# Mutating a nanobody against a Psychromonas FeoC domain protein

The target was the transcriptional regulator HTH-type FeoC domain-containing protein from Psychromonas.

Target sequence: MILKSIYEYLQQAGRVEESALLKHFHLRQAGLDALIAPLMRSGKVQKSVHQRGEQLPPIIYYSTTDKQQIPALTIV

Starting nanobody (numbered sequentially, not by an antibody scheme): DVQLVESGGGLVQPGGSLRLSCAASESAFRGDLMAWYRQGPGEQRELVAVIESRGFTDYADSVKGRFTISRDNAKNMVYLLMSNLRPEDTAVYYCNRFAEEPWGQGTQVTVSS

Modelled complex:
Amino acid sequence: MILKSIYEYLQQAGRVEESALLKHFHLRQAGLDALIAPLMRSGKVQKSVHQRGEQLPPIIYYSTTDKQQIPALTIV
Amino acid sequence: DVQLVESGGGLVQPGGSLRLSCAASESAFRGDLMAWYRQGPGEQRELVAVIESRGFTDYADSVKGRFTISRDNAKNMVYLLMSNLRPEDTAVYYCNRFAEEPWGQGTQVTVSS
Repeated sequence: MILKSIYEYLQQAGRVEESALLKHFHLRQAGLDALIAPLMRSGKVQKSVHQRGEQLPPIIYYSTTDKQQIPALTIV
Repeated sequence: DVQLVESGGGLVQPGGSLRLSCAASESAFRGDLMAWYRQGPGEQRELVAVIESRGFTDYADSVKGRFTISRDNAKNMVYLLMSNLRPEDTAVYYCNRFAEEPWGQGTQVTVSS
């Protein structure tokens, strides 16, 4: 079950960049979004957004909600 | 308080079918992701199926094509339809929110000829 595997990976790794999840699980963006959304809606996973200035896209991270928040990142 | 009551277990022959039911309190059910787990004799509890309020479902590979999870949000009910049952499906089945505690009493499913 891939949803369980993603959740357990985040539990062990802590905060994980979105691109790393895509690579590790061999997922396209839409595939990851479809799996992460129910985890976020159920309150199990949170999304953190790291702004890098106006010229660069933000970096997206995921963590389980039992992890301490990173103050320099925006929680979505 | 969180309350989950499983029912519908029993003794069934291989190839048979059962439908398990989970009555959840409103507070337990308000989590969007509900799950069925099972624990066989001397085994660790394993995740069998998940269902989310918007229709997302996923299954353990060992039960894909044989088990169907469903939910009735108006009644706070989750169901597990088990078809083509095998002796290795023998376990106590538990309903819960995904990755949450505590556990209910479960319902025993025994598949034996």

Every structure and binding effect here was predicted by modelling and scoring interfaces, not measured.

## Step 1: E100R

Glu100, in the nanobody's CDR3, lay against the target's Lys44 and formed a salt bridge with it. With arginine there, computed binding went down sharply, and the complex could not be modelled reliably. The likely cause was the charge reversal, which traded an attractive pair for neighboring positive charges. The starting design remained the parent.

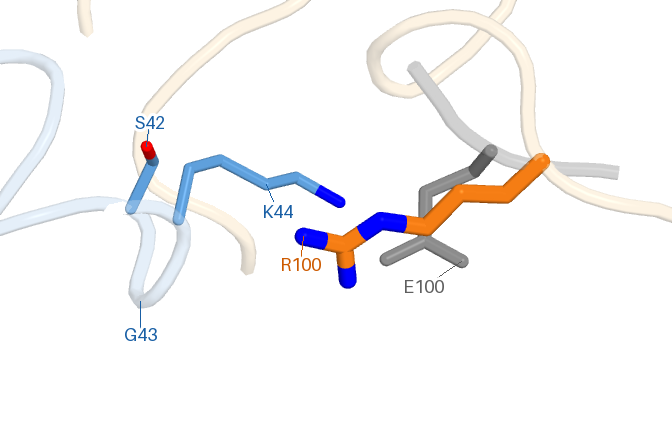
E100R overlaid on the parent's pose near target Ser42, Gly43 and Lys44, with the old side chain gray, the new one orange and target residues blue. Only one of the repeated predictions is pictured each time, with dashes for its possible hydrogen bonds; only those that persist from model to model count as bonds in the text.

## Step 2: L33Y

Leu33 in CDR1 only grazed the target's Leu3, Pro38, Leu39 and Ser42. The tyrosine variant was far inferior by the score and was dropped. It had no dependable placement on the target. A residue can be hemmed in even when its contacts are light, and the rigid ring may have needed more room than this spot offered.

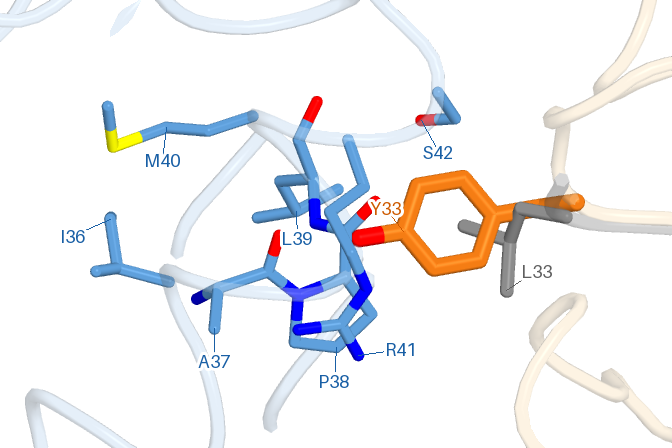
L33Y overlaid on the parent's pose, beside the target stretch from Ile36 to Ser42.

## Step 3: R54A

Arg54 in CDR2 rested against the target's Arg41, putting like charges close together. Trimming it to alanine sent computed binding far down, so the arginine stayed. The variant's binding mode was uncertain. Arginines can stack despite their charge, especially with an acid nearby, and that contact may have been worth more than the repulsion cost.

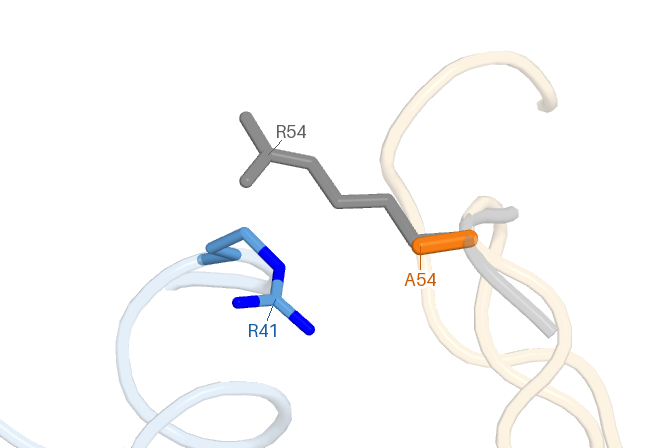
R54A overlaid on the parent's pose, next to target Arg41.

## Step 4: F56L

Phe56 in CDR2 covered a hydrophobic patch made of the target's Leu3, Leu35 and Pro38. By the score, leucine was much inferior, and it was not kept. No trustworthy complex emerged. Leucine is also nonpolar, but it probably could not replace the broad, flat face of a ring, which sits particularly well against proline.

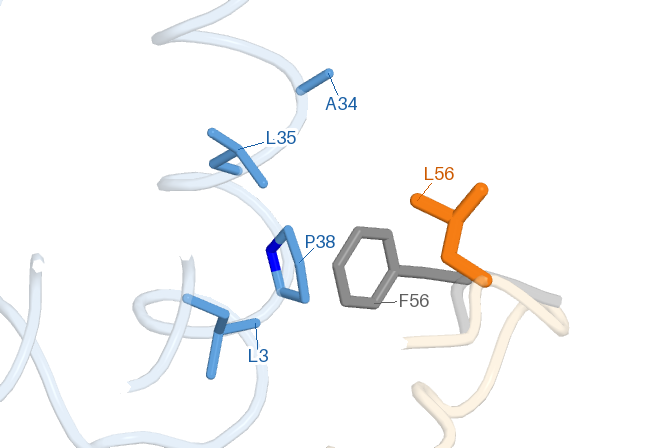
F56L overlaid on the parent's pose, with target Leu3, Ala34, Leu35 and Pro38.

## Step 5: E52D

Glu52 in CDR2 touched the target's Pro38 and formed a salt bridge with its Arg41. Computed binding went up with aspartate, and this variant became the parent.

Asp52 kept both interactions, while the nanobody's Asp32 lost its contact with target Ser42. The contacts alone did not explain the gain, though a shorter acid may have held the same salt bridge with less flexibility to give up.

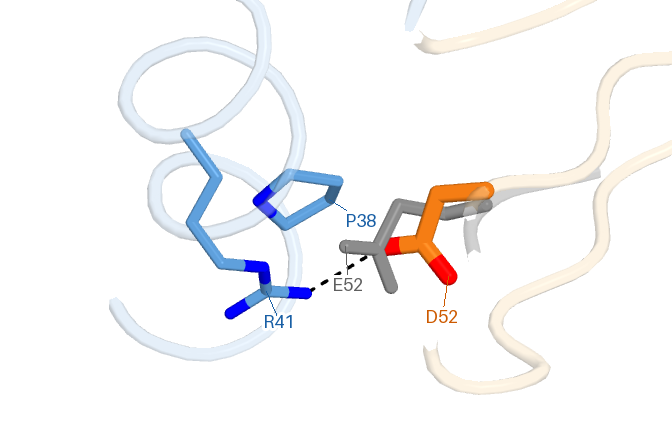
E52D beside target Pro38 and Arg41.

## Step 6: D32N

Asp32 in CDR1 now had no consistent contact with the target. Changing it to asparagine gave a design far inferior by the score, which was set aside. The model could not settle on a bound arrangement, and direct contacts offered no explanation. The negative charge may have supported the loop's shape or complemented the nearby basic part of the target.

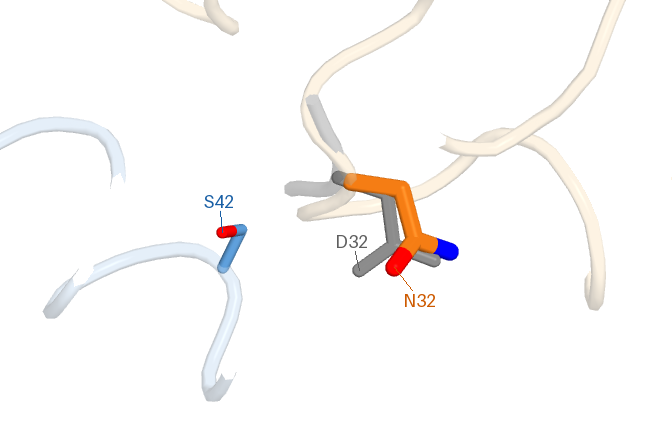
D32N overlaid on the parent's pose, near target Ser42.

## Step 7: D52Y

The parent's Asp52 sat against target Pro38 and paired with target Arg41. Tyrosine brought a steep drop in computed binding, and aspartate was retained. There was no reliable structure to inspect, but removing the charge and adding a large ring presumably both broke the salt bridge and crowded the target helix.

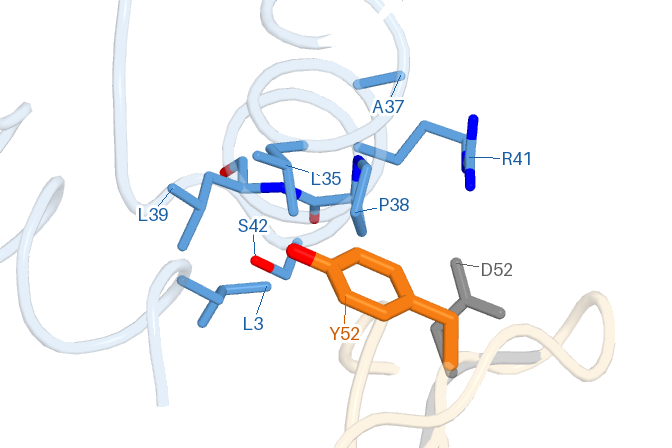
D52Y overlaid on the parent's pose, with target residues including Leu35, Pro38, Leu39 and Arg41.

## Step 8: Y59L

Tyr59 in CDR2 made only glancing contact with the target's Met1. The leucine variant was about level by the score, so the parent stood. Leu59 brushed Met1 just as lightly, suggesting that neither side chain contributed much at this edge of the interface.

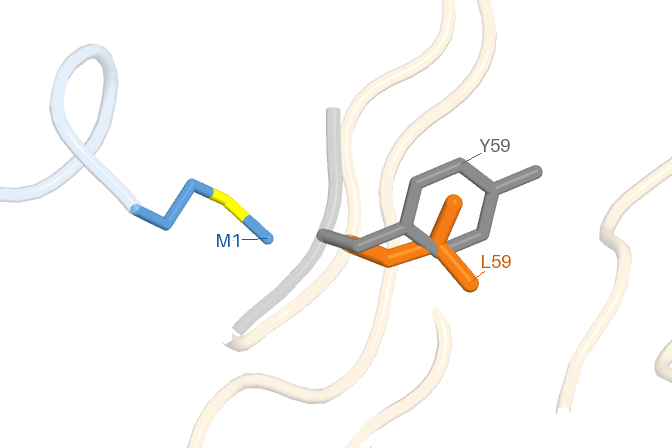
Y59L near target Met1.

## Step 9: F98L

Phe98 in CDR3 nestled against the target's Leu3, Tyr7, Leu39 and Lys44, and its backbone hydrogen-bonded to Lys44. Computed binding went down heavily with leucine, which was discarded. The variant could not be placed with confidence. Leucine has the same backbone groups, so the likelier problem was losing the ring that filled this largely hydrophobic site and positioned the loop.

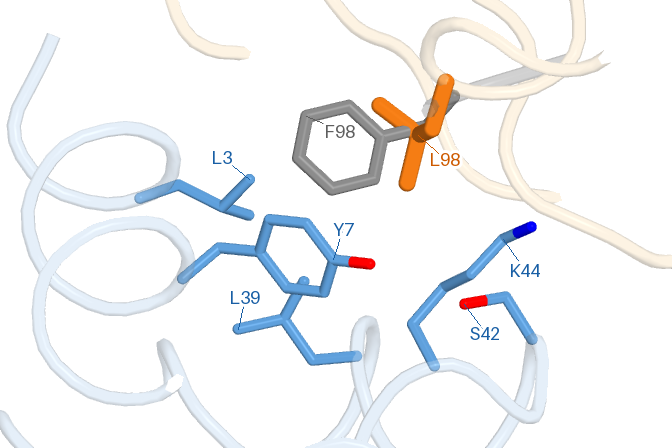
F98L overlaid on the parent's pose, among target Leu3, Tyr7, Leu39, Ser42 and Lys44.

## Step 10: G31N

Gly31 in CDR1 lay at the fringe of the target's Arg41 and Ser42. The asparagine variant was superior by the score and took over as parent, carrying G31N+E52D.

Asn31 made the same faint contacts, so no new interaction accounted for the gain. One possibility is that replacing glycine made the loop less floppy.

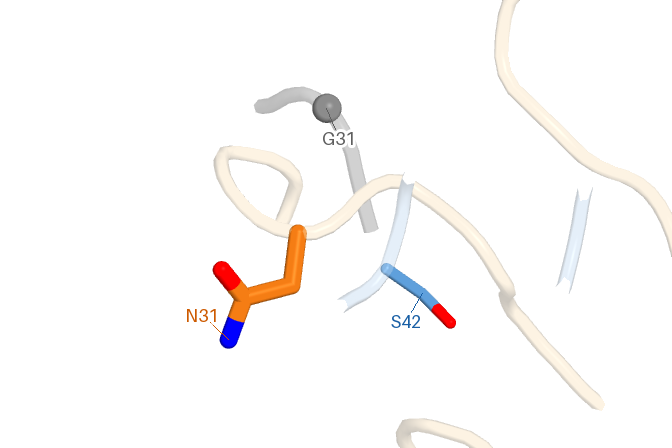
G31N near target Ser42.

## Step 11: D58T

Asp58 in CDR2 leaned on the target's Met1. With threonine, computed binding went down, and the mutation was not carried forward.

Thr58 touched both Met1 and Leu3 of the target, and the nanobody's Val50 also reached Leu3, but its Asp52 lost contact with target Pro38. The extra nonpolar contact apparently did not make up for that shift, or for removing an acid near the target's amino terminus.

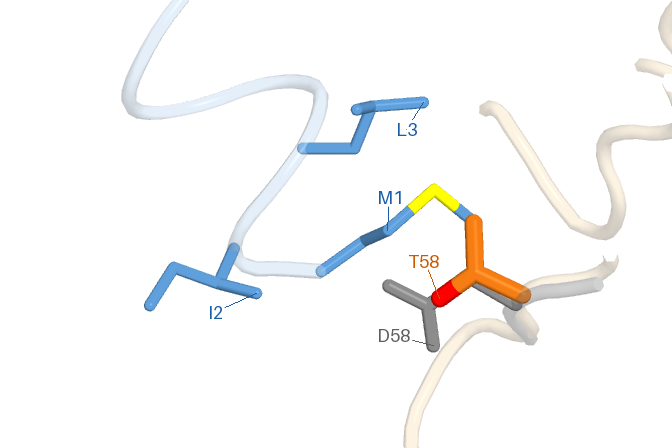
D58T beside target Met1, Ile2 and Leu3.

## Step 12: A99W

Ala99 in CDR3 touched only the target's Tyr7. Tryptophan proved superior by the score, making G31N+E52D+A99W the new parent.

Trp99 spread along the target's first helix, contacting Lys4, Tyr7 and Glu8 and hydrogen-bonding to Gln11. Elsewhere, the nanobody's Asp58 gained contact with target Leu3 and hydrogen bonds to the backbone of Ile2 and Leu3, while its Phe98 lost contact with Leu3. The indole probably helped by covering surface that alanine could not reach and supplying a hydrogen-bond donor, though the adjustment around Asp58 may have contributed too.

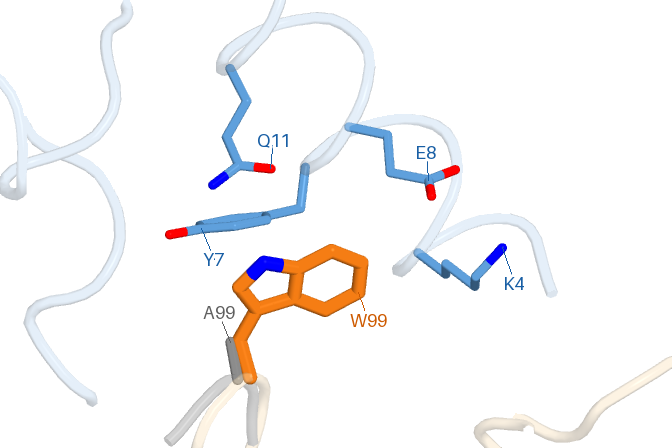
A99W alongside target Lys4, Tyr7, Glu8 and Gln11.

## Step 13: D58S

In this parent, Asp58 touched the target's Met1 and Leu3 and hydrogen-bonded to the backbone of Ile2 and Leu3. Serine pushed computed binding a long way down and was rejected.

Ser58 kept only the Met1 contact. The nanobody's Val50 also came away from target Met1, and its Asp52 from target Pro38. Backbone NH groups at the start of a helix lack partners within it and suit a carboxylate well. A short, neutral hydroxyl was probably a poor substitute.

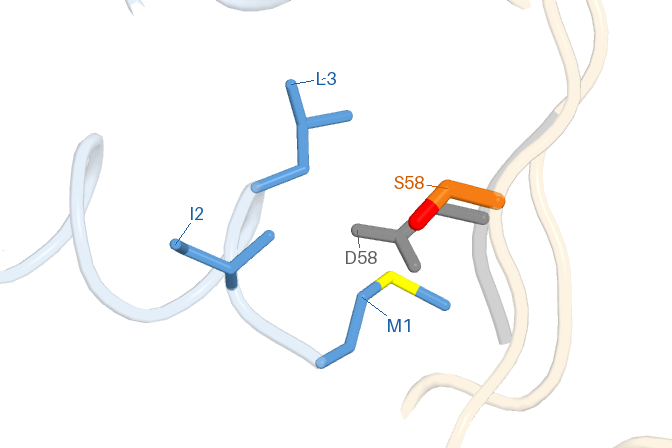
D58S beside target Met1, Ile2 and Leu3.

## Step 14: D52H

Asp52 still contacted target Pro38 and held the salt bridge to target Arg41. The histidine variant came out far inferior by the score, leaving the parent in place. Its position on the target was unresolved. Like tyrosine, histidine added a ring and removed the negative charge, which supported the idea that this site needed an acid.

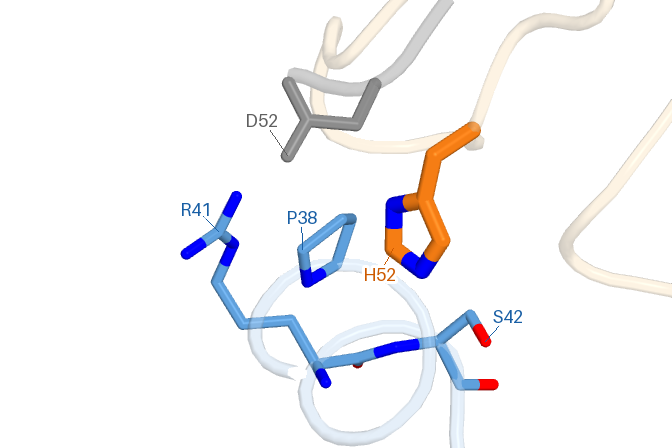
D52H overlaid on the parent's pose, with target Pro38, Arg41 and Ser42.

## Step 15: N31Q

Asn31 skimmed the target's Arg41 and Ser42. Lengthening it to glutamine left computed binding essentially unchanged, and asparagine was kept.

Gln31 lightly touched only Ser42. The nanobody's Asp32 gained a salt bridge with target Arg41, and its Leu33 settled against target Pro38 and Ser42, with no net benefit. Either amide seemed acceptable, consistent with a role in loop behavior more than in a specific contact.

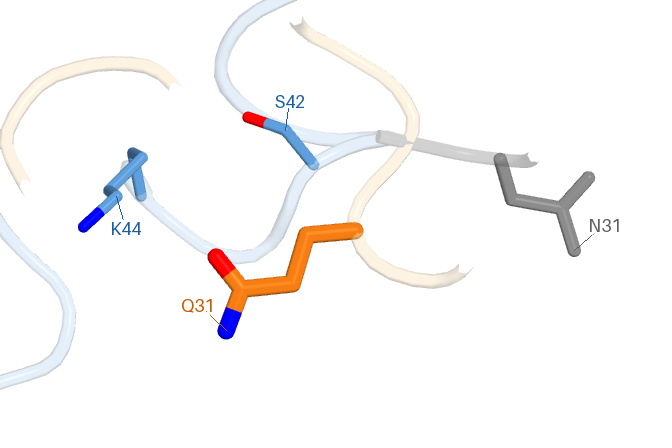
N31Q near target Ser42 and Lys44, with the parent overlaid on the variant's pose.

## Step 16: D58F

Asp58 lay against the target's Met1 and Leu3, hydrogen-bonded to the backbone at Ile2 and Leu3. Phenylalanine was inferior by the score, by a wide margin, so aspartate stayed.

Phe58 contacted target Met1, Leu3 and Pro38, and the nanobody's Val50 gained contact with Leu3. However, the hydrogen bonds disappeared, and the nanobody's Phe56 lost its hold on target Leu3, Leu35 and Pro38. The new ring seemed to displace a useful one while giving up the acid, as threonine and serine had.

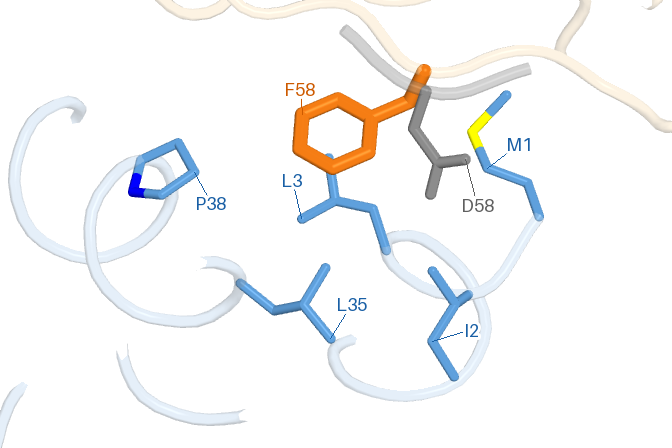
D58F with target Met1, Ile2, Leu3, Leu35 and Pro38.

## Step 17: L33M

Leu33 by now rested against the target's Leu3. Computed binding went down with methionine, and the parent was retained.

Met33 reached target Leu3, Pro38 and Leu39, and the nanobody's Phe98 picked up contacts with target Leu3 and Lys44. These additions did not explain the decline. Together with the tyrosine result, it suggested that compact leucine fitted better than a longer side chain, with methionine perhaps also paying for its flexibility.

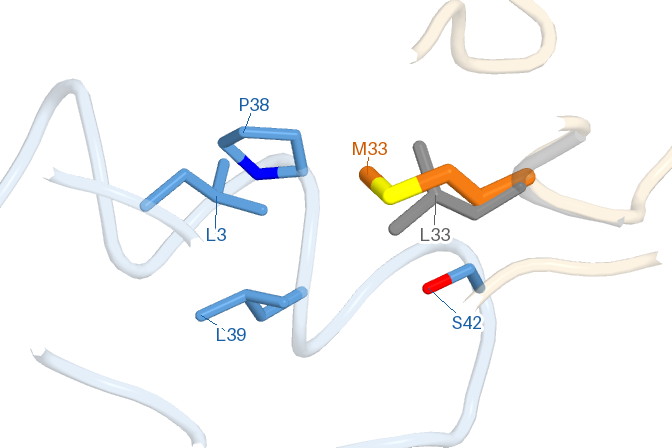
L33M among target Leu3, Pro38, Leu39 and Ser42, with the parent overlaid on the variant's pose.

## The resulting design and what the target favored

The best design overall carried G31N+E52D+A99W. It was far superior to the start by the score, although its predicted interface was only moderately confident.

Final sequence: DVQLVESGGGLVQPGGSLRLSCAASESAFRNDLMAWYRQGPGEQRELVAVIDSRGFTDYADSVKGRFTISRDNAKNMVYLLMSNLRPEDTAVYYCNRFWEEPWGQGTQVTVSS

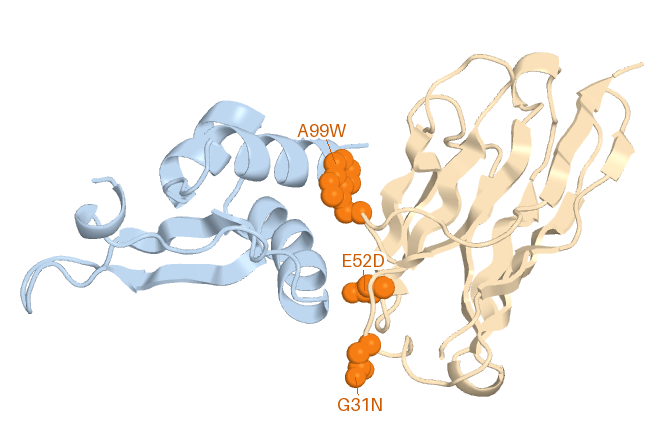
The whole final complex, with the target pale blue, the nanobody pale orange and the side chains that differ from the start as orange spheres.

The predictions favored aromatic side chains on the target's helices: nanobody Phe56 over Leu3, Leu35 and Pro38, Phe98 against Tyr7 and Leu39, and Trp99 along Lys4, Tyr7, Glu8 and Gln11. Leucine was preferred at nanobody position 33, beside target Leu3. The nanobody's Leu47 and Val50 also touched the target's amino-terminal end but were never varied.

Around that core, the predictions favored acids on the nanobody: Asp52 for target Arg41, Glu100 for target Lys44, and Asp58 for the backbone at the start of the target's first helix. The nanobody's Asp32 and Arg54 were also worth keeping, although one lacked a steady contact and the other faced a like charge. An amide side chain suited position 31, and position 59 accepted leucine as readily as tyrosine.

The changes to avoid, by these predictions, were neutralizing or reversing those acids, shrinking either phenylalanine to leucine, trimming Arg54, and putting rings at nanobody positions 33, 52 or 58. Extra contacts alone did not reliably raise computed binding. Added bulk paid off most clearly at position 99, where it reached new target surface and left the salt bridges intact.